# Minibinder variants against peptide-methionine (S)-S-oxide reductase

Target, peptide-methionine (S)-S-oxide reductase from Bacteroidota: MNKRFHKIALGGGCHWCTEAVFQALNGVEKVEQGYVASAVPYDAFSEAVIVHFEPEIIPLEMLIEIHLHTHKSTSNHSFRSKYRSAIYFYSEAQKRDAQRIRAQLQEHFEQPLITQVLAFKHFQASRESLHDYYKSDPEKPFCKTYIVPKLQLLMQQYGKHLK

Starting binder: SRQLRRMLYMLLDMIEPIEDKKMARILEREIRELFKTGDVELLKEVVKRVVEYADSVPDDFLDEYEDYVENN

Co-folded model of the target and the binder:
């Protein structure tokens, strides 16, 4: 009997950092690194990952919470067109859940969340040599500086969800 | 400043894997000039091109950069 995997796409941090965070989670089967486009006016491709997850092991609520706490989800910096802070839904039910979860999580943040709930429309994979960036060489300066602290946050705050 | 120096070292690390090696060499030269001058307008131009040409730039770096430019 095949396991049922759901999908959600997430943008906001660099896709190397986002890939590493979600690859570390129990219940996440696969993370596709690349770029996502939504409907107009958000139809430009922006760095994102597609997370394939088993909701009975890790619920959508937890994926969204981890995402909001592992990128600068209240900072509207000038490069948000390439690094759009977004939760990309695949269905109307998922849209309603994402909107509700984001609204509930706002109390965790002193400043307004700038993360958008947008429709998933298109995905473009990044070039193959970039995939599994953290796993392939965790000793790179980029990994030690920007990825390891996020993985440490997962261990400290979300340890029961780690593989 | 210590904040600027930290950002410049991270930028040097980010440009190393850039596929367009001519652009990477231009950026390296400009980053080395920034170590000497601290010219905020040149920093803005360099960061804009690093975001354009690098494979990925950390959200934490971009947030730190924006704070630096606002206060300098």
């Amino acid at each position: 009997m095949n396991k049922r995997f759901h999908k959600i796409a997430l943008g906001g941090g660099c896709h190397w950092c986002t890939e590493a965070v979600f690859q570390a989670l129990n219940g996440v089967e696969k993370v596709e690194q690349g770029y996502v486009a939504s409907a107009v006016p958000y139809d430009a491709f922006s760095e994102a990952v597609i997370v394939h997850f088993e909701p009975e092991i890790i619920p959508l609520e937890m994926l969204i919470e981890i995402h909001l706490h592992t990128h600068k989800s209240t900072s509207n910096h000038s490069f948000r067109s390439k690094y759009r802070s977004a939760i990309y839904f695949y269905s109307e039910a998922q849209k309603r859940d994402a909107q509700r979860i984001r609204a509930q999580l706002q109390e965790h943040f002193e400043q307004p969340l700038i993360t958008q709930v947008l429709a998933f429309k298109h995905f473009q994979a990044s070039r193959e040599s970039l995939h599994d960036y953290y796993k392939s060489d965790p000793e790179k300066p980029f990994c030690k500086t920007y990825i390891v602290p996020k993985l440490q946050l997962l261990m400290q705050q979300y340890g029961k969800h780690l593989k | 400043s210590r904040q600027l120096r930290r950002m410049l070292y991270m930028l040097l690390d980010m440009i190393e894997p850039i596929e367009d090696k001519k652009m990477a060499r231009i950026l390296e030269r400009e980053i080395r000039e920034l170590f000497k001058t601290g010219d905020v307008e040149l920093l803005k131009e360099v960061v804009k091109r690093v975001v354009e040409y690098a494979d990925s730039v950390p959200d934490d770096f971009l947030d730190e950069y924006e704070d630096y430019v606002e206060n300098n």

All structures and binding outcomes described here were predicted by computation rather than measured.

## V57Y

In simulations of the complex, the V57Y mutant was predicted to bind far less favorably than the starting binder, which served as the reference. Binder loop residue V57 had rested against target Y83 and hydrogen-bonded to it through the backbone. The mutant could not be placed reliably, suggesting that a tyrosine ring was too bulky there.

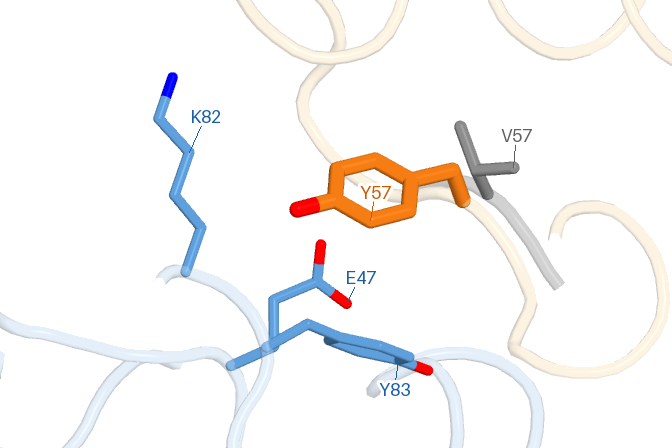
V57Y near target E47, K82 and Y83, with the old side chain in gray, the new one in orange and target residues in blue. Throughout, dashed lines are the polar contacts of just the one model drawn; some don't hold up in repeat predictions, and the text doesn't count them.

## D59V

The modelled D59V complex was less tight than the reference. In binder helix 4, D59 had formed a salt bridge with target R80 and hydrogen bonds to target H77 and the K72 backbone. Valine lay against target G13, H77 and Y83 but could not supply those polar bonds, which probably explained the loss.

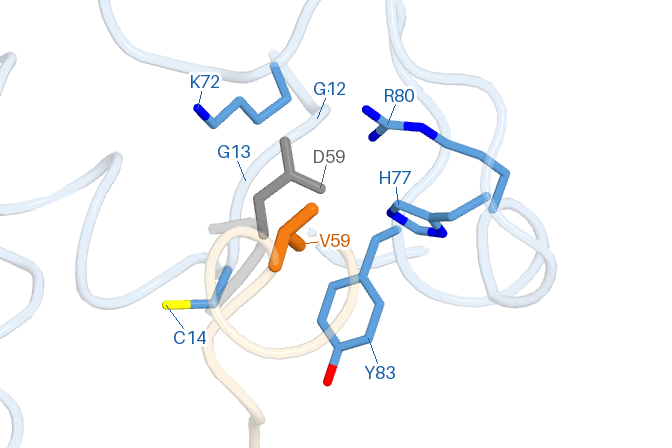
D59V among target G13, K72, H77, R80 and Y83.

## D63E

By prediction, D63E appeared neutral. The longer acid in helix 4 preserved the contact with target K72 and the hydrogen bond to target S75. It added a salt bridge to that lysine without evident benefit, and D63 was retained.

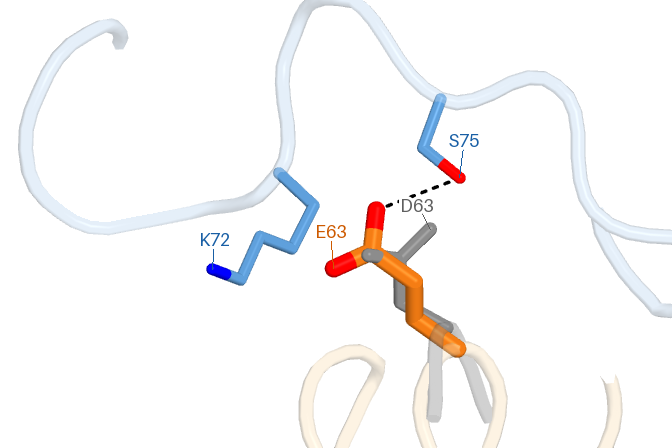
D63E beside target K72 and S75.

## V47N and E66R

The mutant carrying V47N and E66R was expected to bind less tightly than the reference. In helix 3, asparagine gave up most of valine's hydrophobic contact with target F79. In helix 4, arginine hydrogen-bonded to target S75, whereas glutamate had touched target H77 and bonded to S78. Either replacement could have been responsible.

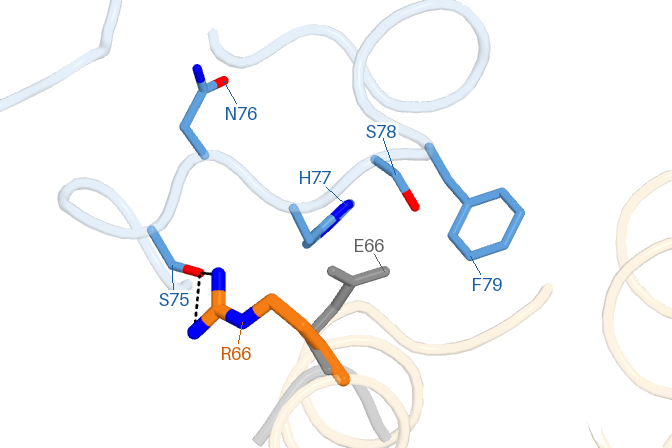
E66R near target S75, H77 and S78.

## P58I and D59I

Simulated together, P58I and D59I gave far less favorable predicted binding than the reference. Binder P58 had nestled against target F142 and Y146, while D59 had bonded to target K72, H77 and R80. No dependable arrangement emerged for the mutant. Losing proline's rigidity, aspartate's charge or both may have unsettled this segment.

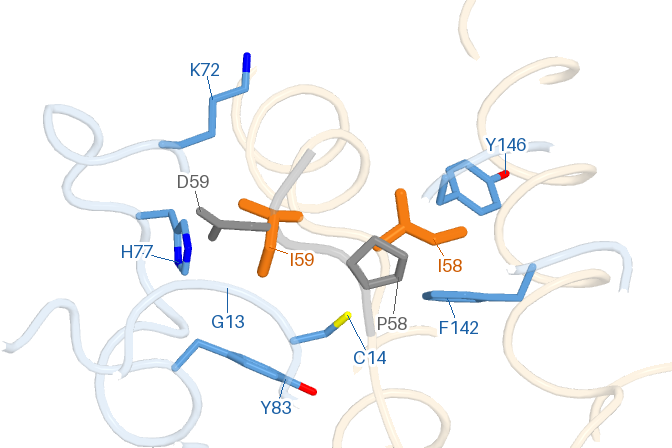
P58I and D59I with target K72, H77, F142 and Y146.

## P58W

The computed P58W complex was much weaker than the reference, and its geometry was uncertain. Although proline's partners, target F142 and Y146, were aromatic, adding another aromatic ring did not help. The loop probably needed proline's compact shape or its restraint on the backbone.

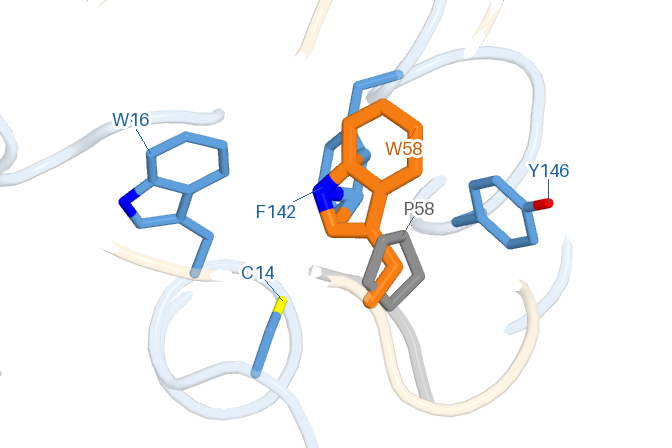
P58W near target W16, F142 and Y146.

## D55G and D59N

In the predictions, D55G with D59N appeared to leave binding unchanged. Glycine lost the salt bridge to target R127 and contacts with target W16 and L130, but its backbone bonded to target H15. Binder N59 hydrogen-bonded to target H77 and R80, so an uncharged polar group may have sufficed, although new contacts elsewhere could have masked a cost. Neither replacement was kept.

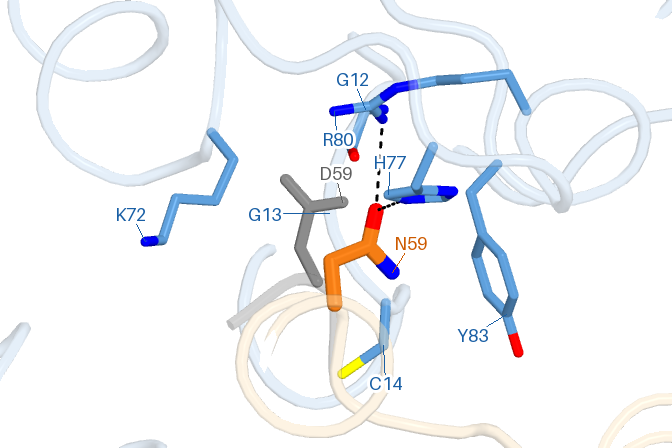
D59N among target G13, H77, R80 and Y83.

## E52V

The E52V mutant was predicted to hold the target less tightly than the reference. In helix 3, E52 had only grazed target K82. Valine found no lasting partner, and the binder sat differently on the target. The local contacts did not explain the decline.

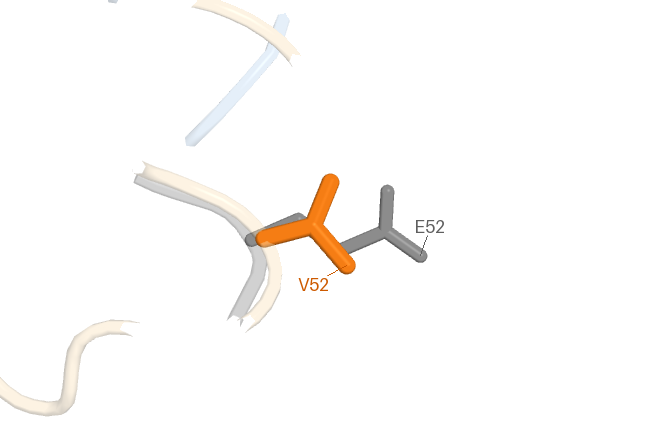
E52V, with the old binder laid onto the new pose and no target residue close enough to draw.

## D13I

In the simulated complex, the D13I mutant was predicted to bind more favorably than the reference. Both side chains lay against target P141 from helix 1, but isoleucine plausibly suited the nonpolar proline ring better than a charged acid had. Binder S56 also gained contact with target C14. This mutant became the reference.

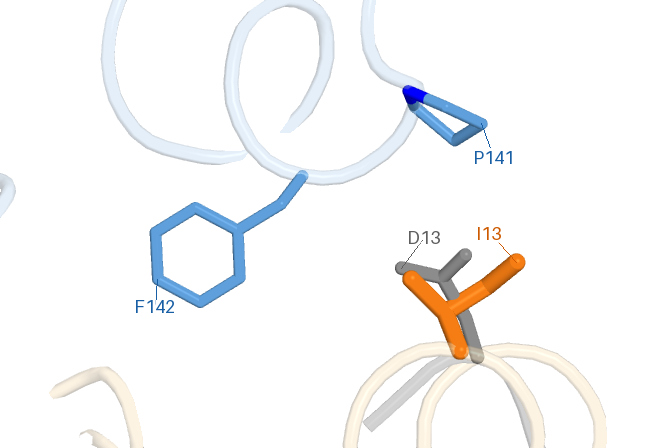
D13I beside target P141 and F142.

## S56A and F61Q

With S56A and F61Q, the modelled complex was looser than the new reference. Alanine still touched target C14 and W16 but lacked serine's hydrogen bonds to target E47 and the H15 backbone. In helix 4, glutamine stayed against target Y146, trading an aromatic ring for a hydrogen bond. Their separate effects remained unknown.

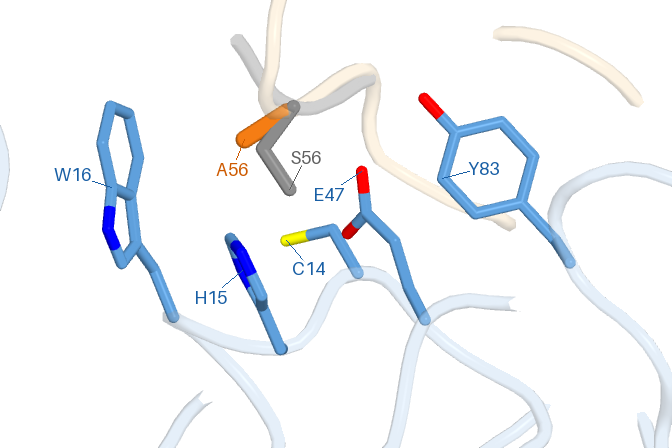
S56A among target C14, H15, W16 and E47.

## D59H and Y65W

Together, D59H and Y65W appeared to compromise predicted binding severely. Histidine touched target H77 without reproducing aspartate's polar bonds, and tryptophan in helix 4 scarcely reached target F79, where tyrosine had rested. Binder M10 and V47 also lost contact with target T145 and F79, respectively. One or both larger rings may have disturbed the fit.

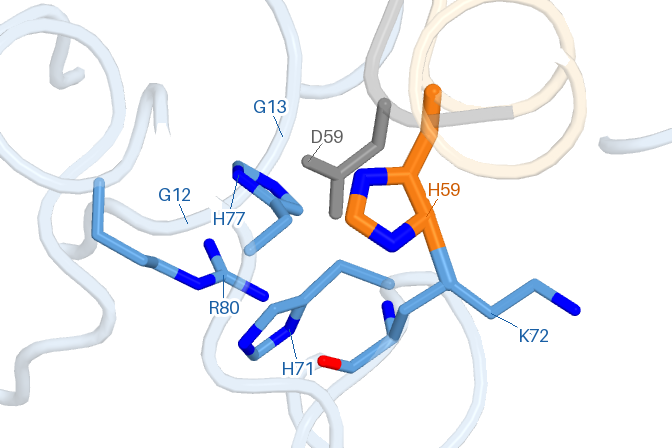
D59H near target K72, H77 and R80.

## D60E

The D60E mutant was expected to bind about as tightly as the reference. Either acid in helix 4 lay against target K72 and Y146 and formed a salt bridge with target K150, suggesting that the site tolerated both lengths. The reference was unchanged.

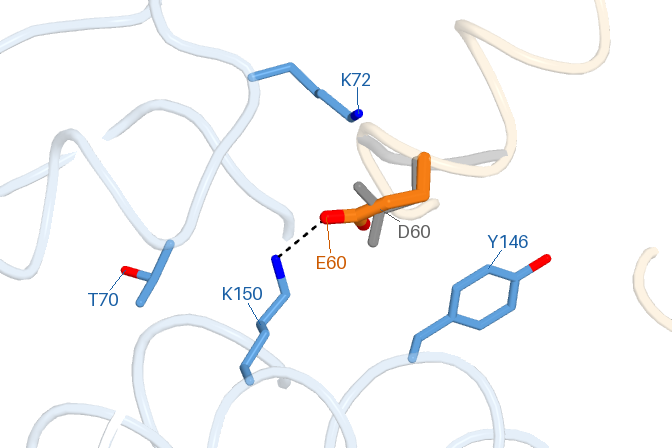
D60E with target K72, Y146 and K150.

## E19D

Simulations predicted less favorable binding for E19D than for the reference. The shorter loop residue preserved the salt bridge to target R127 but no longer lay against that residue. Glutamate's extra methylene therefore seemed to provide useful reach and surface contact.

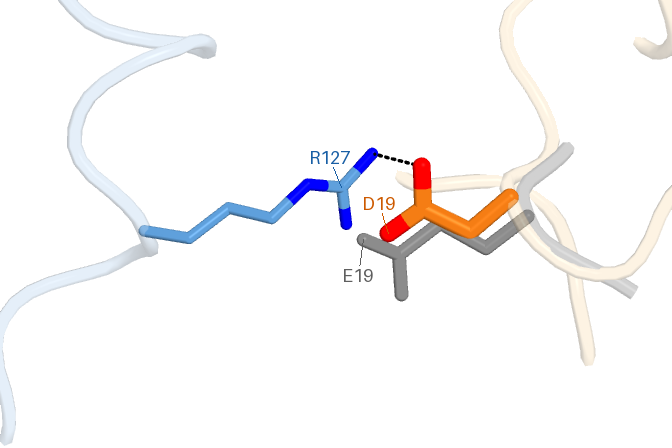
E19D beside target R127.

## V51R

The computed V51R complex was less tight than the reference. Arginine in helix 3 maintained valine's contact with target F79 and its backbone bond to target K82. However, binder D55, S56 and D59 lost contacts with target W16, H15 and G13, respectively, so the long, charged side chain may have shifted the neighboring segment.

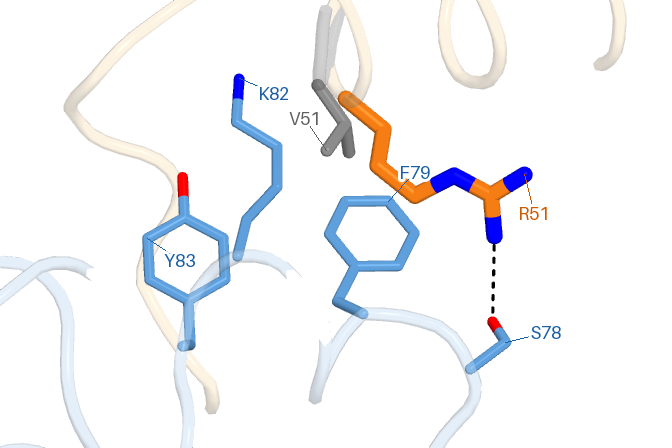
V51R near target F79 and K82.

## S56N and D60E

Combined, S56N and D60E appeared to boost predicted binding, and both entered the reference. Asparagine stayed against target W16 but lost serine's hydrogen bonds, while E60 kept the salt bridge to target K150. Binder P17 gained contact with target W16 and a backbone bond to target R127, and binder D55 bonded to target Y35. Because D60E alone had been neutral, S56N probably drove the gain, alone or with E60's help, perhaps by resettling the loops.

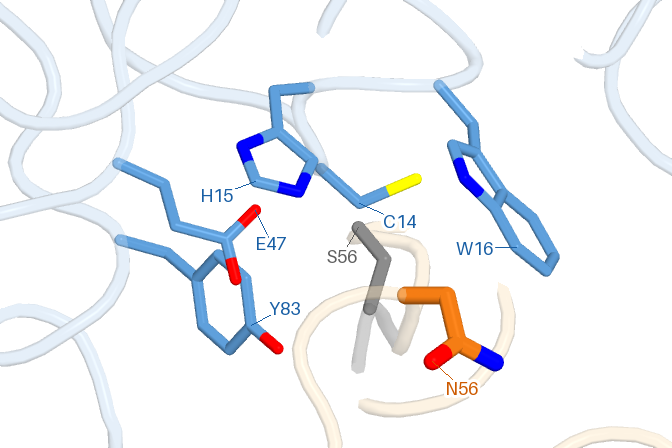
S56N among target C14, H15, W16 and E47.

## I18W

The I18W mutant was predicted to bind far less tightly than the updated reference. Loop residue I18 had merely brushed target R127, and tryptophan made no persistent contact. Its binder neighbors suffered: P17 lost its hold on target W16 and R127, and E19 no longer lay against that arginine. Isoleucine may have supported the loop's shape.

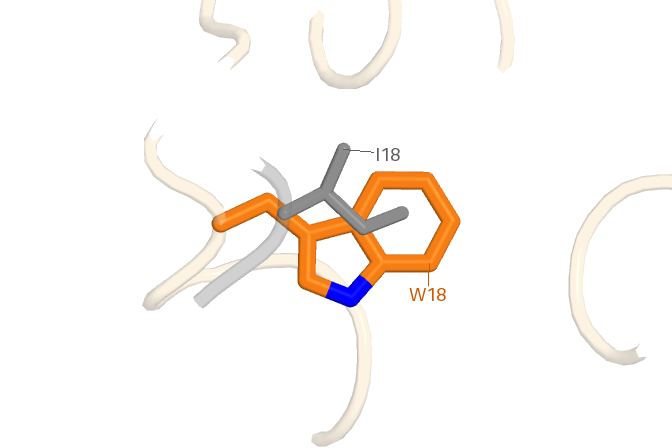
I18W, with the old binder superimposed on the new pose and no target residue near enough to show.

## M14F

In simulations, the M14F mutant was predicted to bind more favorably than the reference, and it was kept. From helix 1, methionine had reached only target Y146, whereas phenylalanine met both target F142 and Y146. Its broad, flat ring likely covered this aromatic patch more fully.

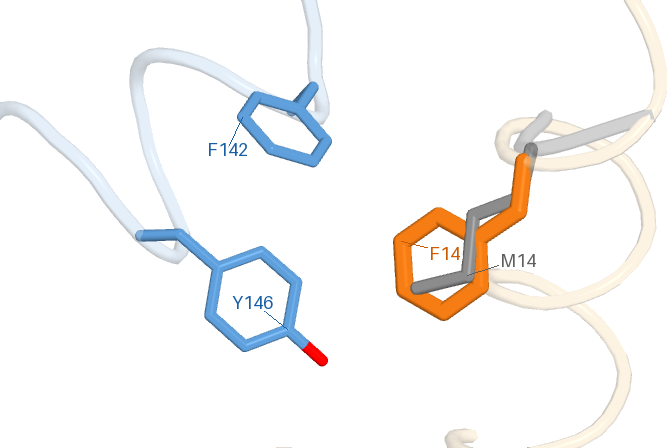
M14F beside target F142 and Y146.

## The final design: D13I, M14F, S56N and D60E

The best design carried these four replacements and was predicted to bind far better than the starting binder, with a confidently modelled interface.

Final sequence: SRQLRRMLYMLLIFIEPIEDKKMARILEREIRELFKTGDVELLKEVVKRVVEYADNVPDEFLDEYEDYVENN

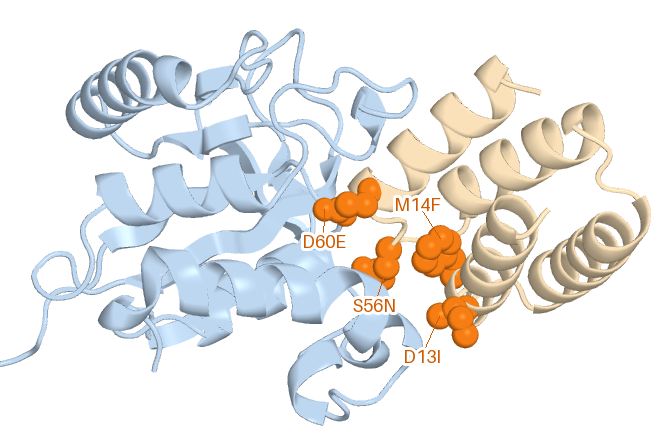
The whole final complex, with the target in pale blue, the binder in pale orange and side chains that differ from the start as orange spheres.

## What the predictions favored

Binder positions 55 to 66 carried much of the interface. The predictions favored compact valine at 57 against target Y83 and proline at 58 against target F142 and Y146. Position 59 suited a small polar side chain able to bond with target H77 and R80: aspartate, or possibly asparagine. At 56, asparagine was preferred alongside E60, and in the final model it hydrogen-bonded to target H15 and the W16 backbone. Either acid served at 60 and 63, near target K150 and K72, respectively.

Around this core, the predictions favored isoleucine at binder position 13, phenylalanine at 14 for the target's aromatic patch, and glutamate over aspartate at 19 for target R127. Binder V47, V51, L62 and Y65 supplied a hydrophobic surface for target F79.

The models argued against bulky aromatics at binder positions 18, 57 and 58, nonpolar side chains at 59, arginine at 51 and valine at 52. As positions 18 and 52 showed, even residues making little direct contact could not be replaced freely.